# Fitting a minibinder to a DUF2383 domain

The surface this binder covers is mostly helical, a strip of aliphatic and aromatic side chains bordered by polar and charged ones. It belongs to a DUF2383 domain-containing protein from Bacteroidota, and the binder is a helical minibinder of 90 residues.

Target sequence: MAQNSETIEILNDLILINNDRIAGYEKAEAETQELENDLRAMFRNLADQSRAHVLDLTSHVTHLGGEPATGTMLSGKLYRIWMDIRATFTSDNRRAVLENAEMGEDAAKKAYDEALQSEELPADVRQLILSQYTSIQSAHDTIKTERDRQRDVSKYPLTT

Starting binder: PSEETMRLIGSLLHGVYLFAKAETAEERERIRREGLEAIRASPKLQAYFLEMVDILAAATAEERREVARILSEPGRTREEFYDFVRRAAN

Co-folded model of the target and the binder:
């Protein structure tokens, strides 16, 4: 009883994190300039990845007799308003969007790392969480690479 | 972005932190009023500030405390917010 309750709580926390990821990537796509087709597609694909995460997490919550979480976290709602502030006042839209995405991924990685610290996760749940964690780490590395590529390409003299 | 814009964004973030930390509705109303005054030079920032504090006001006390804890933690998250404000002003 207590183990299922704790496991359900952990899974629901991760559902909320992924719902925040979906909302964050949808906003990142909307804030990305239309000419940046590859970047917009990347954000769309990452939102879809989180949708798949939510389906798998929800399935486990239901199997354990829990009620799947809905909606997003309070901190995530505030963060998305912060994304809007940054997009409104930035002179470098591409950089701002990518830095916002990287910070969001850091929060997701932390949440998954904390979930994996739990001593009492059933083996199948732990494997699911670890698999999703690996996927999120890969997304973070991709975003960081795109952020750094923009810095490398931006080598014109600023005086011209 | 101007140094004034950076200062106004900093004032917005400070007001949100104080609002999340506040323990009474009376204190939150004072912080809302004072926060709007501090950023009155930017109606856009006032609108964002109101959106953020309205979310916090509708939240539970536990949720507000969690946000205040996150925003007050020494280290990466709080410094990243302030550091980001400086960079975003570019």
């Amino acid at each position: 009883m207590a183990q299922n309750s704790e496991t359900i709580e952990i899974l629901n926390d991760l559902i909320l994190i992924n719902n925040d990821r979906i909302a964050g990537y949808e906003k990142a796509e909307a804030e990305t300039q239309e000419l940046e087709n590859d970047l917009r597609a990347m954000f769309r694909n990452l939102a879809d990845q989180s949708r798949a995460h939510v389906l798998d997490l929800t399935s486990h919550v239901t199997h354990l007799g829990g009620e799947p979480a809905t909606g997003t976290m309070l901190s995530g709602k505030l963060y998305r308003i912060w994304m809007d502030i940054r997009a409104t006042f930035t002179s470098d839209n591409r950089r701002a969007v990518l830095e916002n995405a990287e910070m969001g991924e850091d929060a997701a990685k932390k949440a998954y790392d904390e979930a994996l610290q739990s001593e009492e996760l059933p083996a199948d749940v732990r494997q699911l969480i670890l698999s999703q964690y690996t996927s999120i780490q890969s997304a973070h590395d991709t975003i960081k690479t795109e952020r750094d590529r923009q810095r490398d390409v931006s080598k014109y003299p600023l005086t011209t | 972005p101007s140094e004034e814009t950076m200062r106004l964004i900093g004032s917005l973030l400070h007001g949100v932190y104080l609002f999340a930390k506040a323990e009474t509705a009376e204190e939150r109303e004072r912080i809302r009023r004072e926060g709007l005054e501090a950023i009155r030079a930017s109606p856009k920032l006032q609108a964002y500030f109101l959106e953020m504090v309205d979310i916090l006001a509708a939240a539970t006390a536990e949720e507000r405390r969690e946000v205040a804890r996150i925003l007050s933690e020494p280290g990466r998250t709080r410094e990243e917010f302030y550091d980001f404000v400086r960079r975003a002003a570019n």

Nothing here is measured in a lab: every structure is a computer prediction, and so is the effect of every mutation. Each design makes one mutation in the current lead, the best binder so far.

## Along the target helix

Tyr48Leu changes a residue in binder helix 3 that lies against target Ile81, Asp84 and Ile85 and hydrogen-bonds to Thr88. Does it improve complementarity with the target?

Result: No, predicted binding is far worse. Leucine keeps both isoleucine contacts but loses Asp84 and the hydrogen bond, and a salt bridge from binder Arg76 to target Asp106 also disappears. Tyrosine's longer reach and polar tip probably suit this partly polar spot.

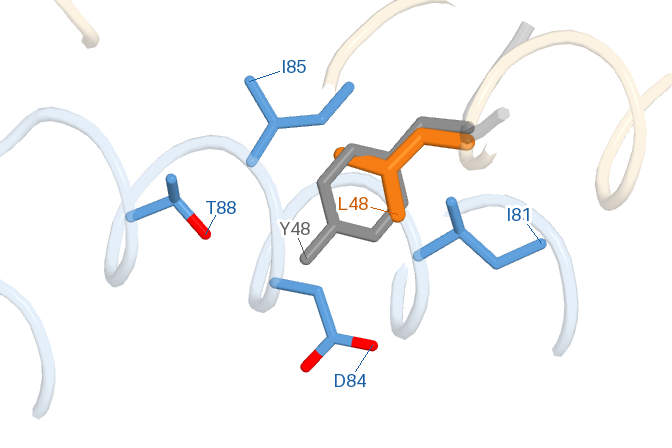
Tyr48Leu beside target Ile81, Asp84, Ile85 and Thr88, with the old side chain gray, the new one orange and target residues blue. These views use one predicted model apiece and draw its polar contacts as dashes; a bond that most other predictions lack is treated as absent in the text.

Val67Ile enlarges a helix 4 side chain that touches target Leu74 and Leu78. Is its predicted effect on affinity positive, negative or null?

Result: Null, and the starting binder remains the lead. Isoleucine adds target Ser75, while binder Leu13 loses target Trp82 and binder Arg76 loses its salt bridge. These changes may offset each other.

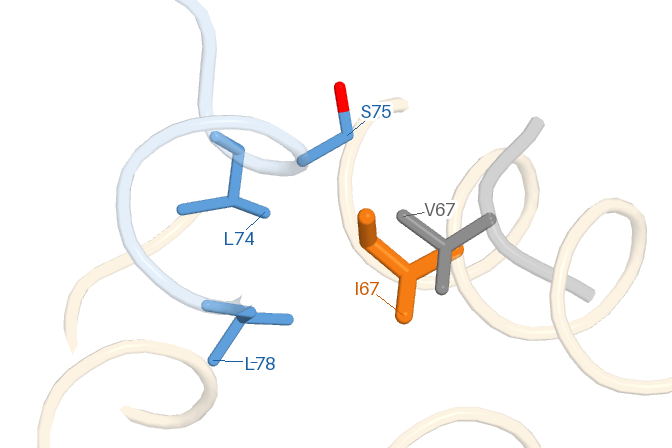
Val67Ile with target Leu74, Ser75 and Leu78.

In binder helix 1, Ile9 rests on target Trp82 and Ile85. Does Ile9Lys push the modelled affinity up or down?

Result: Down, by a large margin. Lysine reaches the same residues, but the binder shifts on the target, and among other changes its Phe84 leaves target Trp82. The likely cost is placing a charge among hydrophobic side chains, away from water.

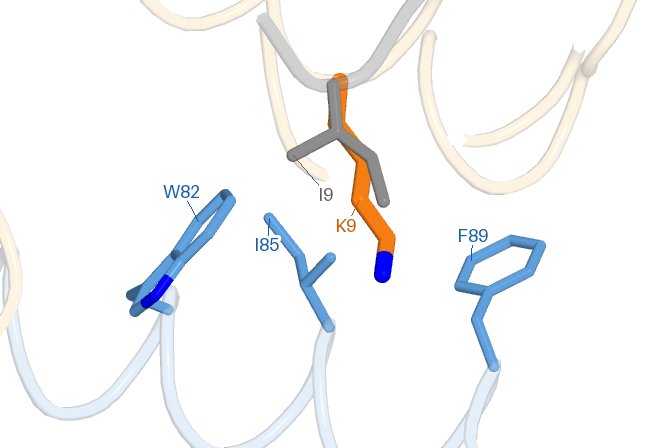
Ile9Lys with target Trp82, Ile85 and Phe89.

## Around target Trp82 and Phe89

Ala88, in binder helix 5, only grazes target Phe89 and Thr90. After Ala88Val, is the binder expected to bind more or less avidly?

Result: More avidly, it seems, and this design becomes the current lead. Valine settles against target Arg86 and Phe89, and binder Val85 and Ala89 now meet that phenylalanine too. Closer packing along helix 5 appears to outweigh the losses: binder Thr5 and Leu45 leave target Phe89, and binder Tyr48 gives up its hydrogen bond.

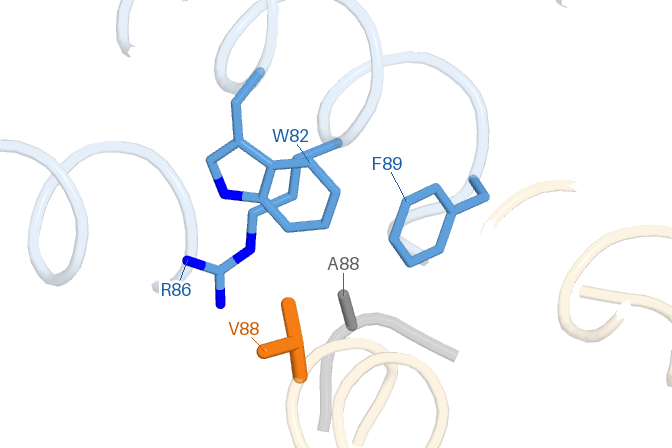
Ala88Val with target Trp82, Arg86 and Phe89.

Leu13Phe puts an aromatic ring in helix 1, where the binder's leucine touches target Trp82. Is this variant predicted to be a poorer binder than the current lead?

Result: Yes, a poorer one. Phenylalanine still contacts target Trp82 and binder Val88 joins it there, but binder Phe84 loses that contact and binder Val85 leaves target Phe89. The larger ring may disturb the packing around the tryptophan.

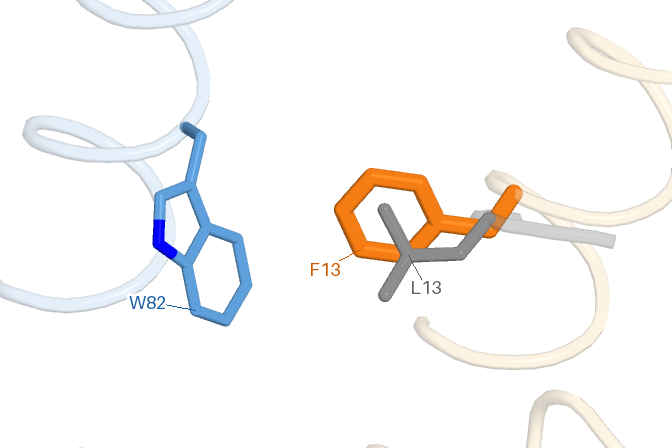
Leu13Phe with target Trp82.

Binder Phe84 leans on the same tryptophan from helix 5. Does Phe84Met rate as positive, negative or null for computed affinity?

Result: Null, most likely, so the lead keeps Phe84. Methionine finds no lasting contact with the target, and binder Val85 leaves target Phe89, suggesting that neither lost contact contributes much.

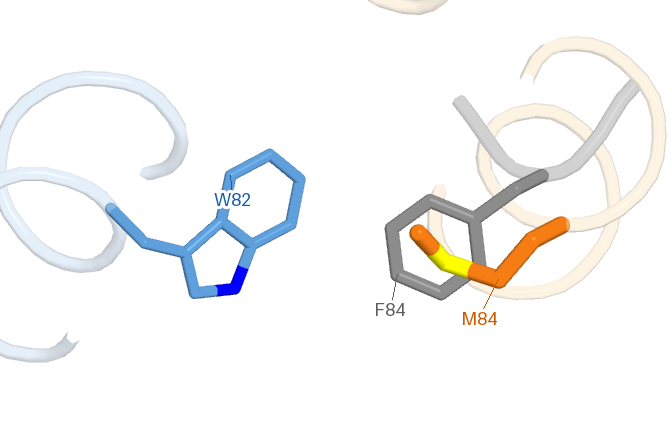
Phe84Met with target Trp82.

Binder Ala89, also in helix 5, touches target Phe89, which happens to share its number. Does Ala89Phe improve the fit at the interface?

Result: Yes, predicted binding improves, and the current lead is now Ala88Val/Ala89Phe. The new ring spans target Arg86, Phe89 and Thr90. Binder Thr5 and Leu45 return to target Phe89 as binder Pro1 and Val85 leave it, and binder Tyr48 regains its hydrogen bond. A broad aromatic face plausibly covers surface that alanine cannot reach.

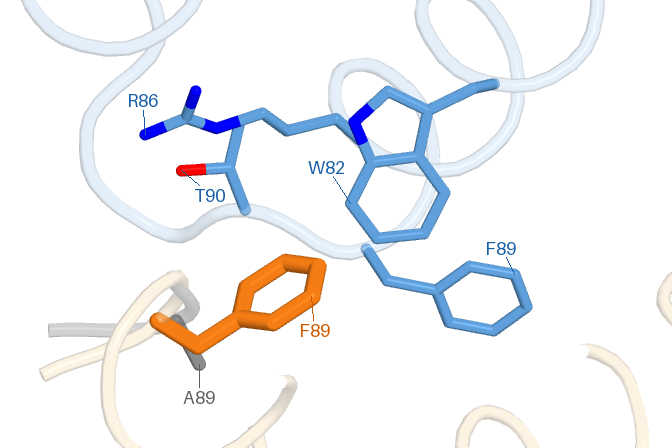
Ala89Phe with target Trp82, Arg86, Phe89 and Thr90.

Lys44Val removes a charge in binder helix 3, where lysine just brushes target Thr88 and Phe89. Is the effect on modelled affinity positive, negative or null?

Result: Null, and the lysine stays. Valine does sit against target Phe89, but that ring is already well surrounded, which may be why another neighbor adds so little.

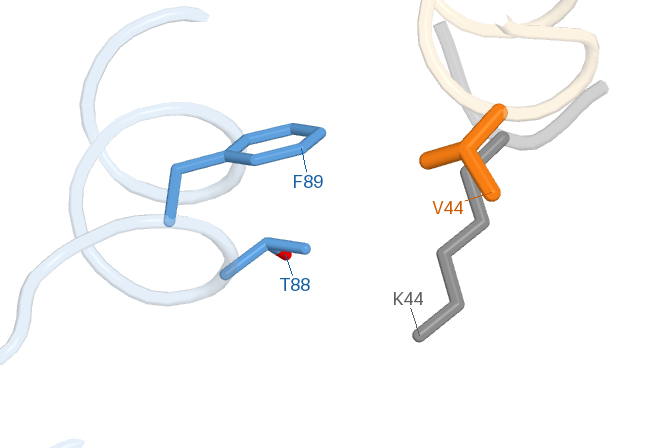
Lys44Val with target Thr88 and Phe89.

Phe89Glu swaps the binder ring lying across target Arg86, Phe89 and Thr90 for an acidic side chain. Does it move predicted affinity up or down?

Result: Sharply down. Glutamate forms no stable contact, even with target Arg86. The binder repositions, and its Val88 loses target Trp82, Arg86 and a backbone hydrogen bond to Arg95. New contacts from binder Glu80 and Phe81 do not compensate. The site seems to reward nonpolar coverage more than a possible charge pair.

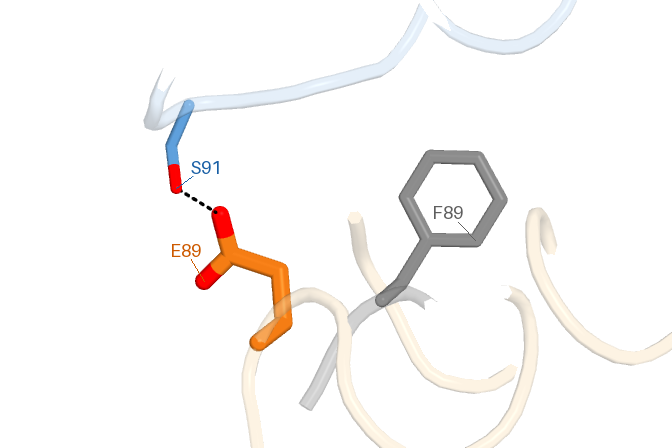
Phe89Glu near target Ser91, with the old binder superimposed on the new pose.

Leu13Lys brings a positive charge to the place where binder Leu13 meets target Trp82. Should we expect more avid or less avid binding?

Result: Far less avid, by this prediction. Lysine can favor the face of an aromatic ring, but here it holds no steady contact with the target. Among other changes, binder Ile9 loses target Phe89 and binder Phe89 loses target Thr90. Taken with Leu13Phe, this suggests a site suited to a medium-sized aliphatic residue.

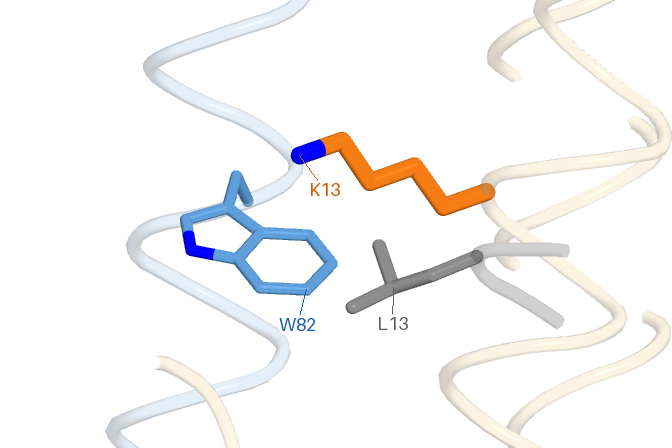
Leu13Lys with target Trp82.

## Binder helix 3 and the adjoining loop

In the loop after helix 3, binder Ala59 contacts target Leu74. Does Ala59Gly make the two surfaces more complementary?

Result: Yes, modelled binding improves, and the mutation joins the current lead. Glycine itself hardly reaches target Leu74, but binder Leu56 now does, while binder Ile55 gains target Lys77 and binder Lys44 gains target Thr88. A smaller, more flexible loop residue may let helix 3 settle closer.

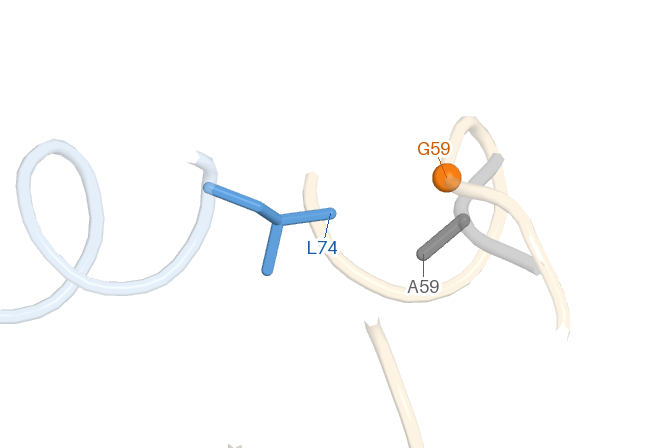
Ala59Gly with target Leu74.

Met52Trp adds bulk to binder helix 3, where methionine nestles against target Leu78 and Ile81. Does the variant bind more poorly than the current lead in the model?

Result: Yes, it is predicted to be poorer. Tryptophan keeps those contacts and adds target Trp82 and Ile85, but binder Ile55 loses target Lys77 and binder Leu56 loses target Leu74. The rigid ring may prop the helix away from the surface.

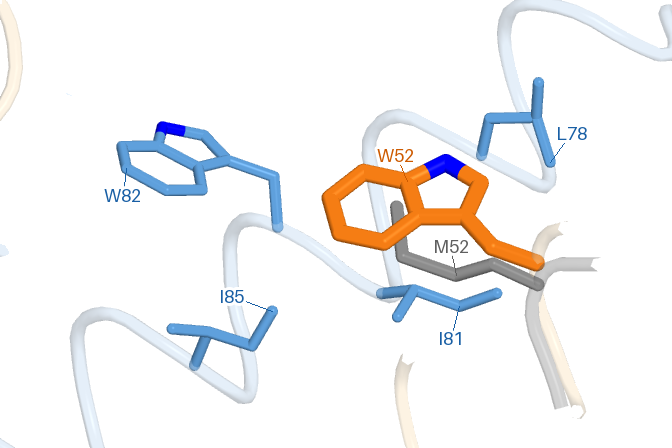
Met52Trp with target Leu78, Ile81, Trp82 and Ile85.

Back in the loop, binder Thr60 has no consistent contact with the target. How does Thr60Ser rate for predicted affinity: positive, negative or null?

Result: Probably null, and the lead is unchanged. Serine does not engage the target either, so the missing methyl group presumably matters little.

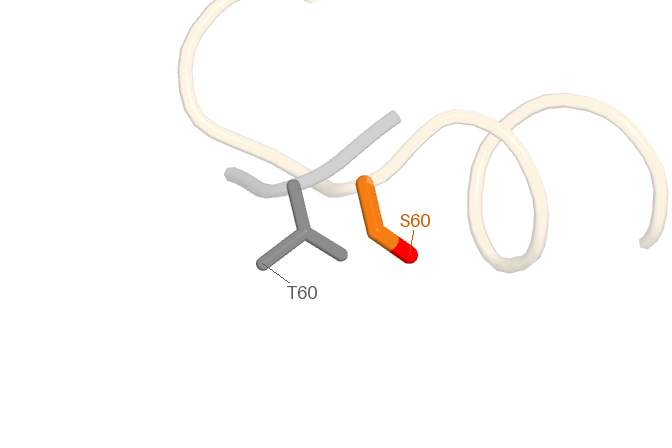
Thr60Ser, with no target residue near enough to draw.

## The binder's C-terminus

Phe89Asn puts a neutral amide where the binder's ring covers target Arg86, Phe89 and Thr90. Does it improve complementarity?

Result: No, computed binding is much worse. Asparagine finds no steady partner, binder Phe84 and Val88 both leave target Trp82, and binder Lys44 leaves target Thr88. Gains elsewhere, including a salt bridge from binder Arg87 to target Glu99, fall short. Since asparagine and glutamate both fare badly, the likely problem is trading a hydrophobic ring for a polar group, charged or not.

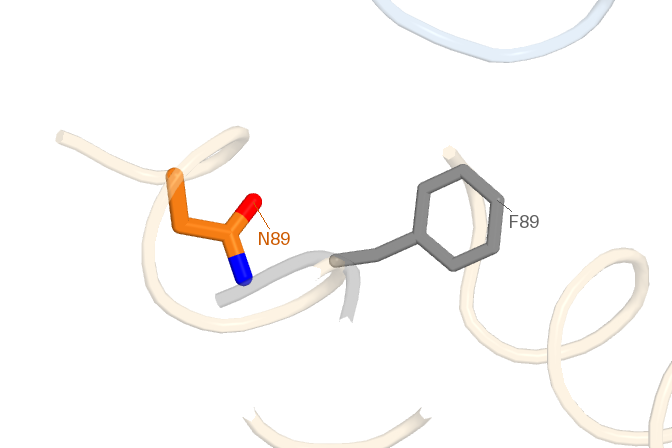
Phe89Asn, with the old binder superimposed on the new pose and no target residue near enough to draw.

Binder Asn90 ends the chain and makes a backbone hydrogen bond to target Arg95. Is the effect of Asn90Gln on expected affinity positive, negative or null?

Result: Null, so the asparagine stays. Glutamine keeps the same bond, which probably depends little on side-chain length because it involves the backbone.

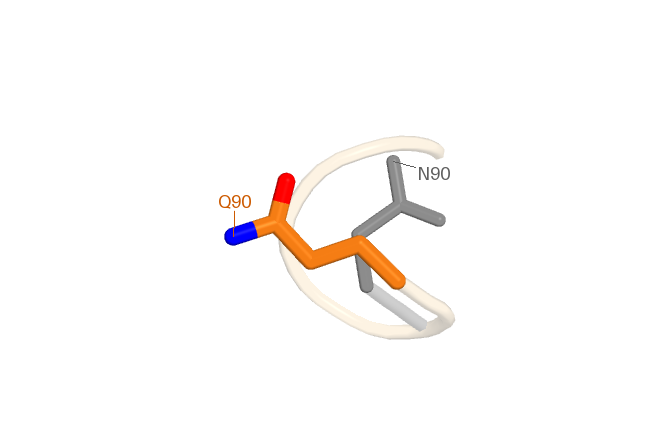
Asn90Gln, with no target residue close enough to show.

## What this target wants from a binder

The best design in the series is Ala59Gly/Ala88Val/Ala89Phe. It ranks far above the starting binder in the predictions, and its interface is modelled with confidence.

Final binder: PSEETMRLIGSLLHGVYLFAKAETAEERERIRREGLEAIRASPKLQAYFLEMVDILAAGTAEERREVARILSEPGRTREEFYDFVRRVFN

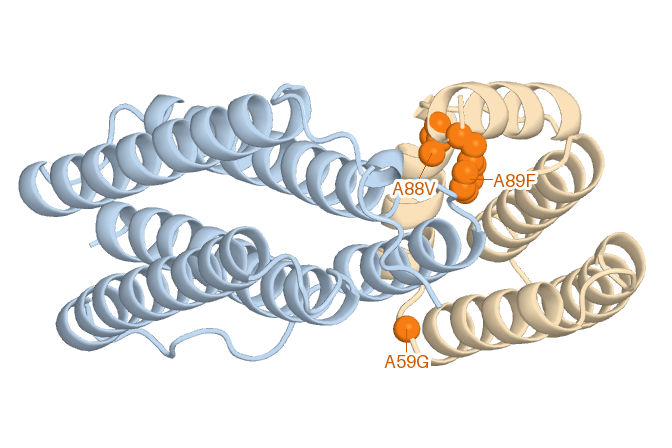
The whole final complex, with the target pale blue, the binder pale orange and side chains that differ from the start as orange spheres.

The predictions favor well-fitted hydrophobic side chains along the target strip from Leu74 to Phe89. In the middle, binder Ile9 and Leu13 supply aliphatic packing against target Trp82, binder Tyr48 offers a ring and a hydroxyl where the strip turns polar, and flexible Met52 fits against target Leu78 and Ile81. At one end, the models prefer valine at binder position 88 and phenylalanine at 89, covering target Arg86 and its neighbors. At the other they prefer glycine at binder position 59, apparently for the packing it allows helix 3.

The substitutions tried at binder positions 44, 60, 67, 84 and 90 make little predicted difference. The predictions argue against lysine at 9 or 13, leucine at 48, a polar residue such as glutamate or asparagine at 89, and bulky rings at 13 or 52. Here they favor a larger side chain when it suits the surrounding packing, and touching more of the target is not enough on its own.